A Helical Minibinder and a Polyhydroxyalkanoic Acid System Protein

The target is a polyhydroxyalkanoic acid system protein from the bacterial phylum Bdellovibrionota.

Target sequence: MPAYSRRVEVPGKSSEELYQVVSSDIDRMLAKSSIGNFKIDRDPVRKEVRVSSSMFSATLLCQNGVLSLDGKLSLLAAPFRSKIDEGIDRWLQRHFQGIKKA

The starting design, an 83-residue minibinder: SRERLRSVYRRLRREAERTGDPGLFRIVRLVREVLEGPSEEAIRRVFAAVMATMPYVDDPRIRQILFDLMDVLNAMFNELRAQ

Structure prediction before any mutation:
């Protein structure tokens, strides 16, 4: 099973601030993707968002100054990993690049 | 399963006929090939066509049909590999 992970440093943001961004935007991000029929499981205590579908699963963990994303693709979806990965990278960069992007 | 695929096939065919969208008709033809003879190659062809078409589909009902199709294709693909 192909796996991927991302670690994004977001200096000056608390786990709660990161969680608020991820939790509030994840369903919109997924609705614009080519991946559908997903479940989102939000854990505000652990500052964690889990996404699952038949094609794709991911865990986004929000820590002080750090967002960690760990995901897996189904065997059928695996050849399209780079396309899915680009969408996730754009989403992360849009929201977590800080002042330089503004 | 093949019964789930046939159900999704009918839903997609109705939308293709309603809209006249050649991309949807292409997917319909490829799904019929899977229904006539399931194989990993036939399933991959449908999945690739869906991935190529999805960015240009705005209608949420059609998008949902295509999502359901990918779910069924994934299930069938895993069933074939388990044999």
């Amino acid at each position: 099973m192909p796996a991927y992970s991302r670690r994004v440093e977001v200096p000056g943001k608390s786990s709660e601030e990161l969680y608020q961004v991820v939790s509030s935007d994840i369903d919109r991000m997924l609705a614009k993707s080519s991946i559908g029929n997903f479940k989102i499981d939000r854990d505000p205590v652990r500052k964690e968002v889990r996404v699952s579908s038949s094609m794709f699963s991911a865990t986004l963990l929000c820590q002080n100054g750090v967002l960690s994303l760990d995901g897996k693709l189904s065997l059928l979806a695996a050849p399209f990993r780079s396309k899915i990965d680009e969408g996730i990278d754009r989403w992360l960069q849009r929201h977590f690049q800080g002042i330089k992007k503004a | 399963s093949r019964e789930r695929l046939r159900s999704v096939y009918r839903r997609l065919r109705r939308e293709a006929e309603r809209t006249g969208d050649p991309g949807l008709f292409r997917i319909v033809r490829l799904v019929r090939e899977v229904l006539e003879g399931p194989s990993e190659e036939a399933i991959r062809r449908v999945f690739a066509a869906v991935m190529a078409t999805m960015p240009y589909v705005d209608d949420p009902r059609i998008r949902q049909i295509l999502f359901d199709l990918m779910d069924v294709l994934n299930a069938m693909f895993n069933e074939l590999r388990a044999q």

The target's site lies mostly in loops. One stretch, from Ala31 at the end of a helix to Asn37, offers backbone groups and small polar side chains. Ser54 and Met55 lie between it and a hydrophobic patch formed by Leu75, Leu76, Ala77 and Phe80. The binder meets this surface with its third and fourth helices.

All structures and binding effects here are model predictions, not experimental findings. Each variant is made from, and compared with, the best design so far, called the baseline.

With Asp68Glu and Phe77Lys in place on the binder's fourth helix, predicted binding falls steeply. In the baseline, Asp68 hydrogen-bonds to target Asn37 and Phe77 rests against target Leu76, whereas the variant cannot be placed reliably. A longer acid may misalign the hydrogen bond, and a charged lysine may suit the leucine poorly, but the two effects cannot be separated.

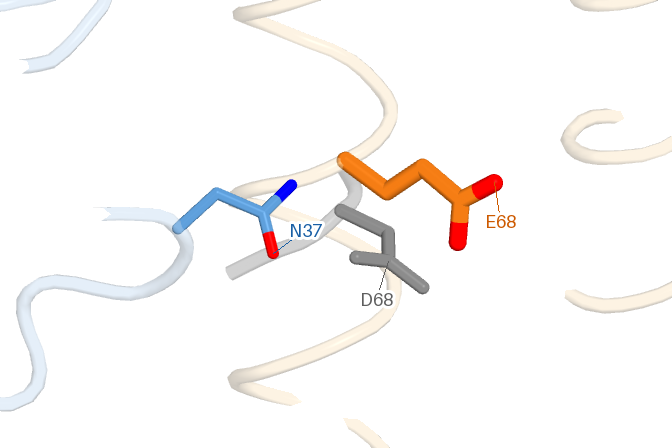
Asp68Glu beside target Asn37, with the old side chain in gray, the new one in orange and the target in blue. Only one of the repeated predictions is pictured each time, with dashes for its possible hydrogen bonds; only those that persist from model to model count as bonds in the text.

The variant carrying Met51Leu and Asp68His shows a predicted loss of affinity. Met51, on the third helix, originally lies against target Ser34 and Phe80, while Asp68 bonds to target Asn37. No dependable pose emerges for the replacements. Either the branching of leucine or the bulk of histidine could be responsible.

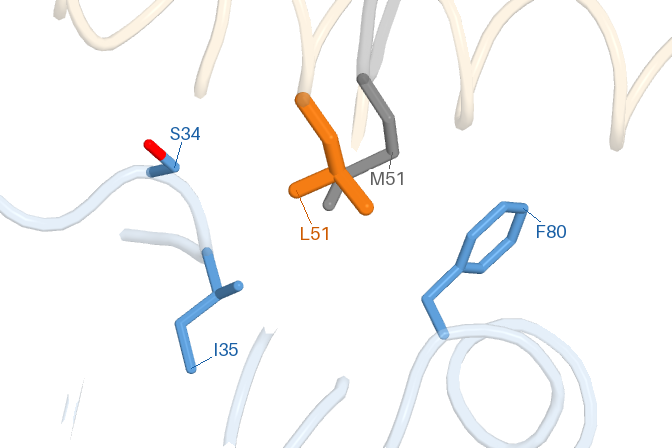
Met51Leu with target Ser34, Ile35 and Phe80.

Under Asp71Met and Phe77Ile, computed affinity moves far downward. Asp71, on the fourth helix, hydrogen-bonds to target Asn37 and Ser54, linking separate loops, and Phe77 covers target Leu76. The new contacts are uncertain. Methionine cannot reproduce the carboxylate's bonds, which is a plausible cause, although losing the aromatic ring may also contribute.

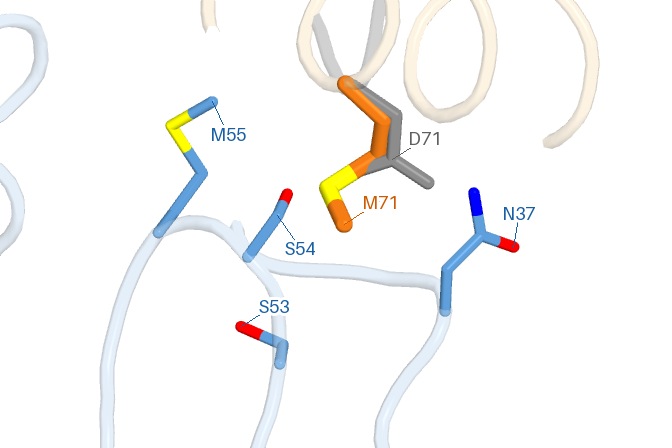
Asp71Met near target Asn37, Ser54 and Met55, with the variant laid onto the baseline pose.

The Met51Gln and Arg81Leu variant is predicted to be on par with the baseline. Gln51 keeps methionine's contact with target Phe80 and hydrogen-bonds to the side chain and backbone of target Ser34. Near the binder's C-terminus, Leu81 only grazes target Leu75, against which arginine packs. Both mutations may be neutral, or a gain may offset a loss. Neither is kept.

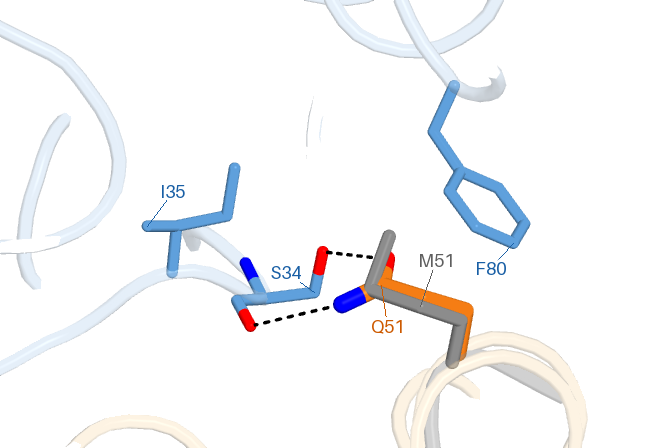
Met51Gln with target Ser34, Ile35 and Phe80.

With Met54Gln and Asn74Trp in place, modelled binding drops sharply. In the baseline, binder Met54 touches target Ser34, while binder Asn74 lies against target Met55 and hydrogen-bonds to target Ser74 and the backbone of target Ser54. The variant has no well-defined binding mode. Tryptophan may be too large for this polar niche, though the glutamine could share the blame.

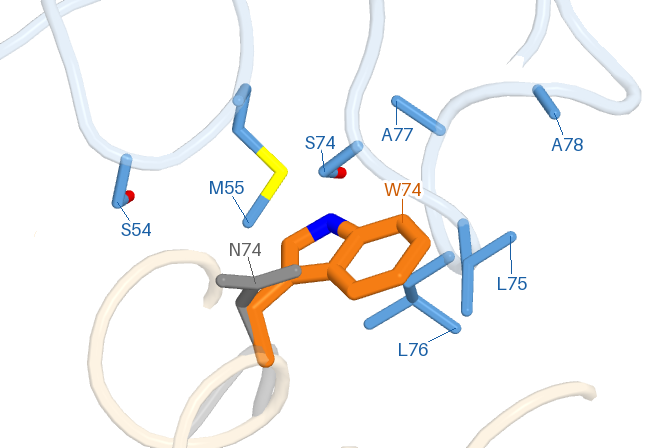
Asn74Trp near target Ser54, Met55 and Ser74, with the variant superimposed on the baseline pose.

Combining Phe47Leu with Leu73Lys leads to a large predicted loss. Phe47 projects from the third helix among target Met55, Leu76, Ala77 and Phe80, whereas binder Leu73 only skims target Leu76. The model cannot settle on a complex. Leucine would presumably fill less of the patch than the ring does, and lysine would bring charge to its edge.

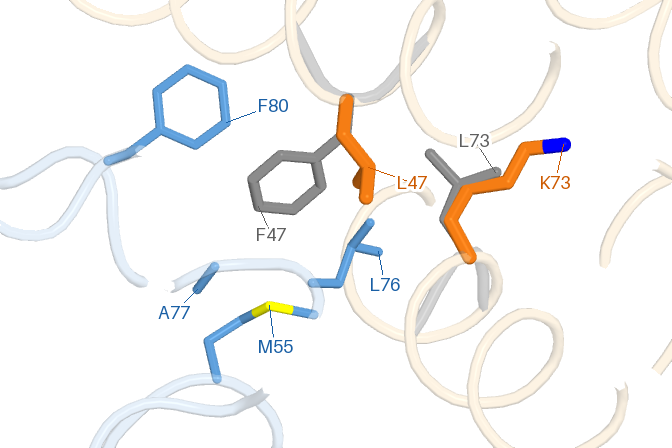
Phe47Leu and Leu73Lys laid onto the baseline pose, with target Met55, Leu76, Ala77 and Phe80.

Under Asp71Phe alone, expected affinity moves downward. Aspartate's bonds to target Asn37 and Ser54 are unavailable to a phenyl ring, and the variant's placement is uncertain. Together with the earlier methionine variant, this suggests that hydrophobic bulk is a poor substitute for a small hydrogen-bond acceptor between these loops.

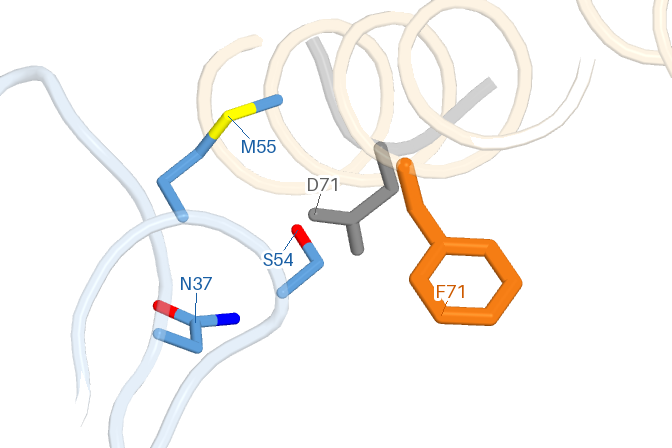
Asp71Phe with target Asn37, Ser54 and Met55.

The Glu79Arg variant is expected to bind about as tightly as the baseline. Although this position is on the fourth helix, neither side chain makes lasting contact with the target, which probably explains why reversing the charge matters so little. The mutation is not retained.

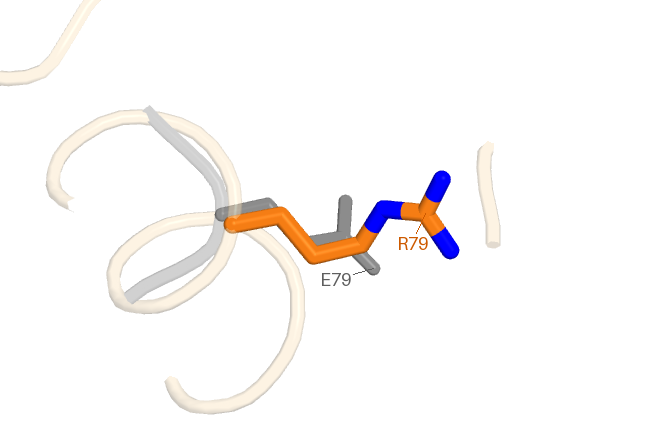
Glu79Arg, with no target residue near enough to be drawn.

With Phe67Trp and Met70Trp in place, predicted binding falls greatly. On the fourth helix, Phe67 lies along target Ser34, Ile35 and Gly36, and Met70 lightly brushes target Ser34 and Met55. The tryptophan variant yields no trustworthy pose. Two large rings one helical turn apart may crowd the target loop.

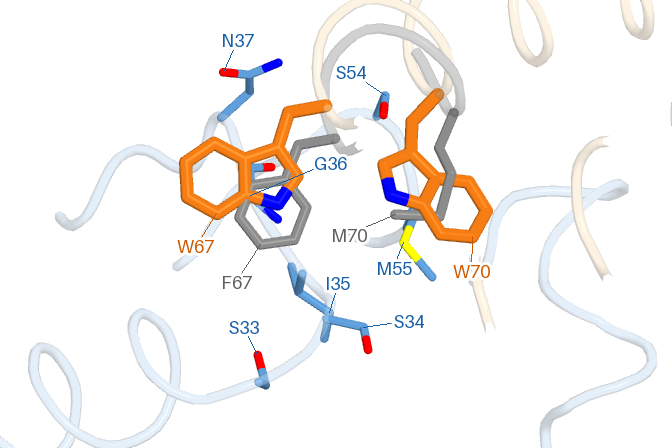
Phe67Trp and Met70Trp with target Ser33 through Asn37, Ser54 and Met55.

The single mutation Phe67Lys gives a predicted loss of affinity. Of phenylalanine's partners on the target, lysine keeps only Gly36. Binder Met51 and Met70 pick up contact with target Ile35, but binder Arg63 loses its hydrogen bond to the backbone of target Ser33. The flat phenyl ring seems to support this loop better than a flexible, charged chain.

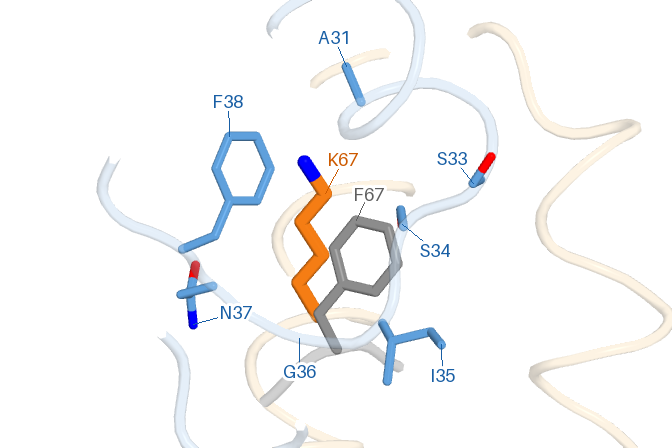
Phe67Lys with target Ala31 and Ser33 through Phe38.

Under Phe77Met, computed affinity hardly moves. Methionine takes over the ring's contact with target Leu76. Elsewhere, binder Arg44 gains a hydrogen bond to the backbone of target Leu75, and binder Phe67 loses touch with target Ser34. Aromaticity appears dispensable at position 77, but the baseline keeps its phenylalanine.

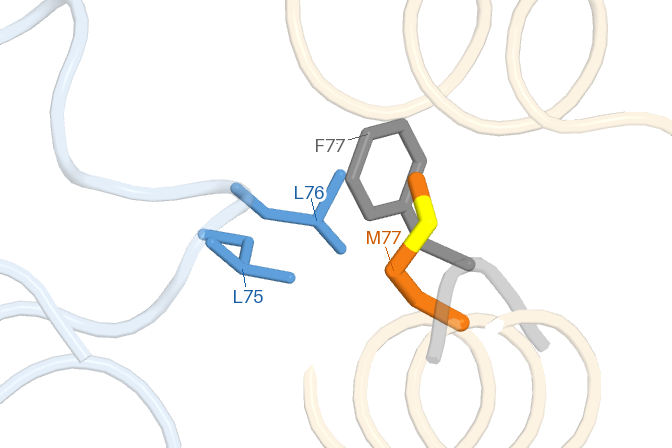
Phe77Met with target Leu75 and Leu76.

The Phe47Ile and Ala48Ile variant is predicted to be much looser than the baseline. Phe47 originally sits in the target's hydrophobic patch, with its neighbor Ala48 just reaching target Phe80. Neither isoleucine can be located with confidence. Hydrophobicity alone seems insufficient, since a branched chain may fit poorly in the ring's place or be too bulky in alanine's.

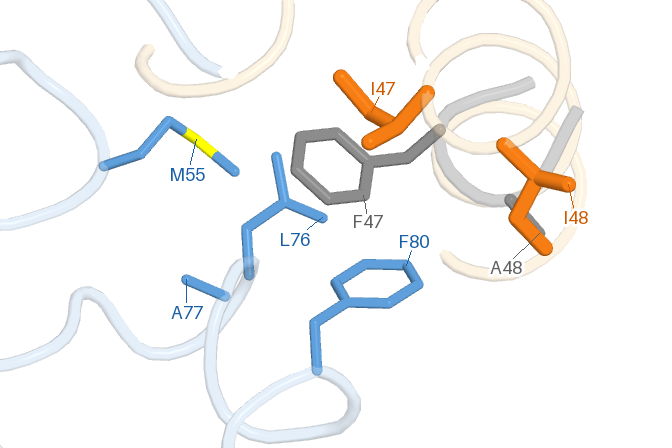
Phe47Ile and Ala48Ile with target Met55, Leu76, Ala77 and Phe80.

With Phe47Glu and Ala48Gly at the same positions, modelled binding falls heavily. The original packing against target Met55, Leu76, Ala77 and Phe80 gives way to an unresolved interface. Burying a carboxylate among these residues would be costly, and glycine tends to destabilize helices, so either mutation could contribute.

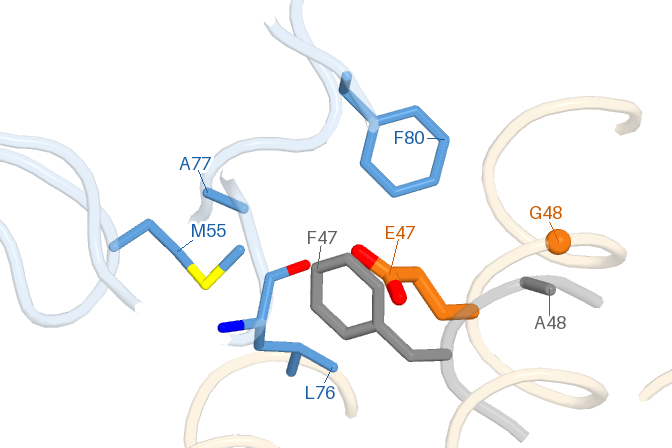
Phe47Glu and Ala48Gly with target Met55, Leu76, Ala77 and Phe80.

The variant carrying Ile27Ala and Glu40Lys shows a predicted gain in affinity and becomes the baseline. Position 27 is on the binder's second helix and position 40 on its third, and neither holds a steady target contact before or after. At the interface, binder Met70 now meets target Gly36, while binder Phe67 loses contact with target Ser34. These shifts do not explain the gain. Altered helix packing or long-range electrostatics may be involved, and both mutations are carried forward.

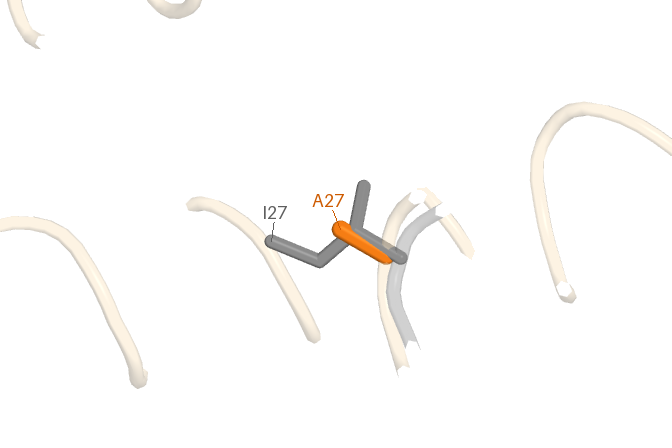
Ile27Ala, with no target residue within drawing range.

Under Arg63Asn, the predicted affinity of this new baseline moves sharply downward. From the start of the fourth helix, Arg63 hydrogen-bonds to the backbone of target Ala31 and Ser33. With asparagine, no reliable complex is found. An amide can also donate hydrogen bonds, but this one is probably too short to cover the same distance.

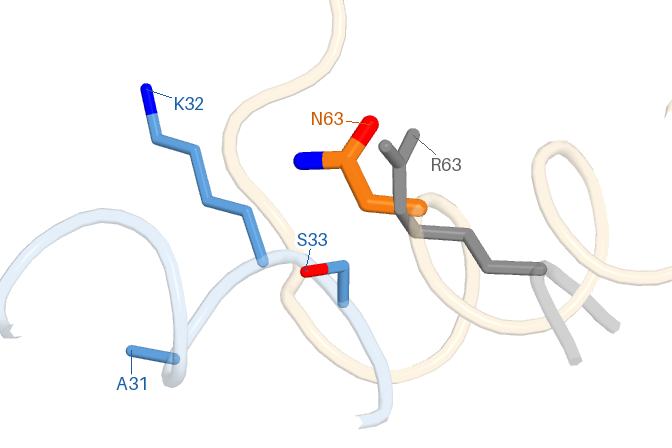
Arg63Asn with target Ala31, Lys32 and Ser33.

The Asp68Gln variant is expected to bind far more loosely than the baseline. Aspartate bonds to target Asn37, whereas glutamine leaves the pose in doubt. Here the position is tested alone, and the result agrees with the paired variants containing glutamate and histidine. The interaction seems to call for a short carboxylate.

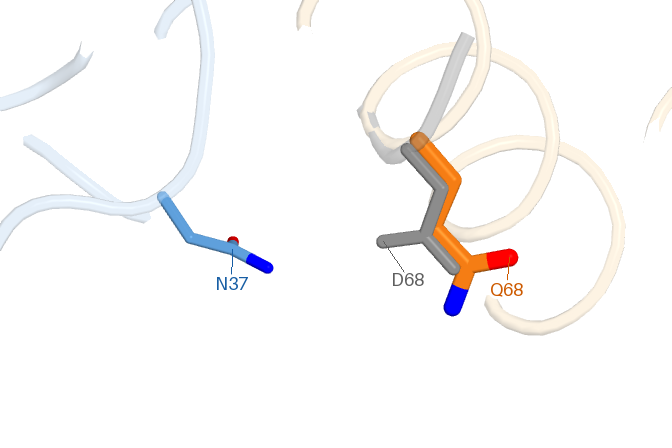
Asp68Gln beside target Asn37.

With Phe47Met and Asn74Ile in place, computed binding falls a long way. The mutations remove both the ring that occupies the hydrophobic patch and the amide that bonds to target Ser54 and Ser74. What replaces those contacts is unclear. Both original residues also touch target Met55, so the pair may weaken adjoining parts of the interface.

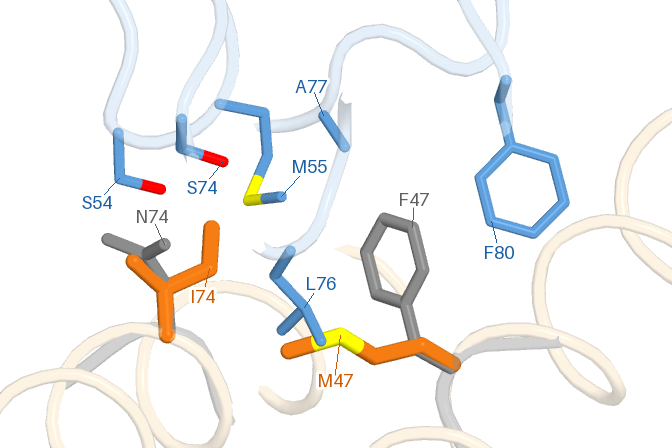
Phe47Met and Asn74Ile laid onto the baseline pose, with target Ser54, Met55, Ser74, Leu76, Ala77 and Phe80.

Met70Gln brings a large predicted gain in affinity and is kept. In the baseline, Met70 rests against target Gly36 and Met55. Glutamine instead hydrogen-bonds to the backbone of target Ser34 and Gly36, and binder Phe67 gains contact with target Ile35 relative to the baseline. Glutamine has about the reach of methionine but ends in an amide that can both donate and accept, so it plausibly satisfies loop backbone groups that methionine could only cover.

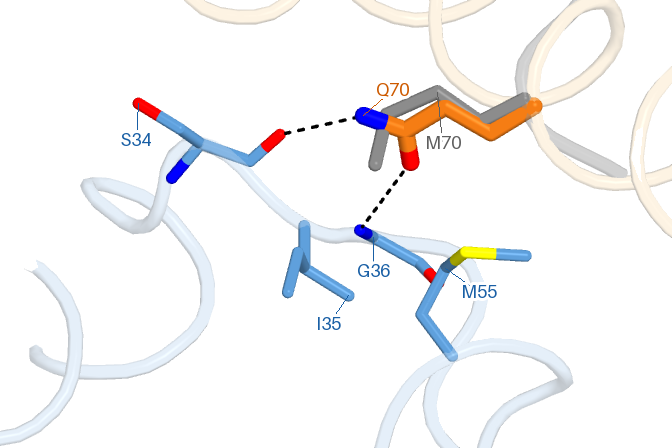
Met70Gln with target Ser34, Ile35, Gly36 and Met55.

The best design overall carries Ile27Ala, Glu40Lys and Met70Gln. It is predicted to bind far better than the starting design, and its interface is modelled with confidence.

Final sequence: SRERLRSVYRRLRREAERTGDPGLFRAVRLVREVLEGPSKEAIRRVFAAVMATMPYVDDPRIRQILFDLQDVLNAMFNELRAQ

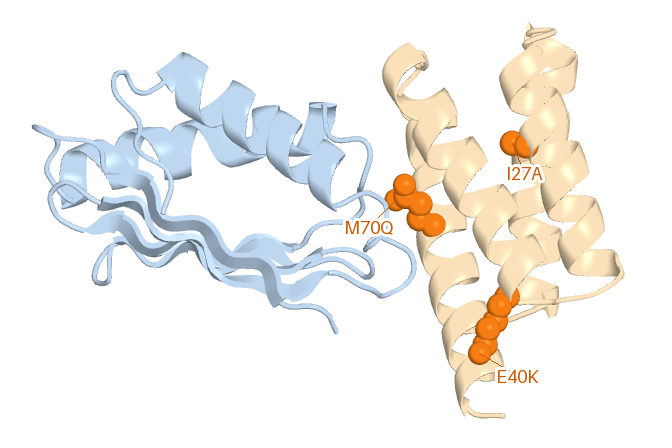
The whole final complex, with the target in pale blue, the binder in pale orange and the side chains changed from the start as orange spheres.

The predictions favor a binder that meets the target's polar loops with hydrogen-bonding side chains of suitable length. Long Arg63 reaches the backbone of target Ala31 and Ser33, and Gln70 pairs with that of target Ser34 and Gly36. The short acids Asp68 and Asp71 engage target Asn37, with Asp71 also reaching target Ser54, while binder Phe67 lays its ring along target Ile35 and Gly36. Single mutations support each of these choices.

At the target's hydrophobic patch, the predictions favor binder Phe47, with a compact Asn74 nearby, although that evidence comes only from paired mutations. Binder position 77 accepts phenylalanine or methionine against target Leu76, and position 51 appears to accept methionine or glutamine. Ala27 and Lys40 are favored as a pair without steady target contact. The changes to avoid, by these predictions, are shortening Arg63, lengthening Asp68, making Asp71 hydrophobic and putting lysine in place of Phe67, and probably also replacing Phe47, crowding the loops with tryptophan or pressing charge against the hydrophobic patch.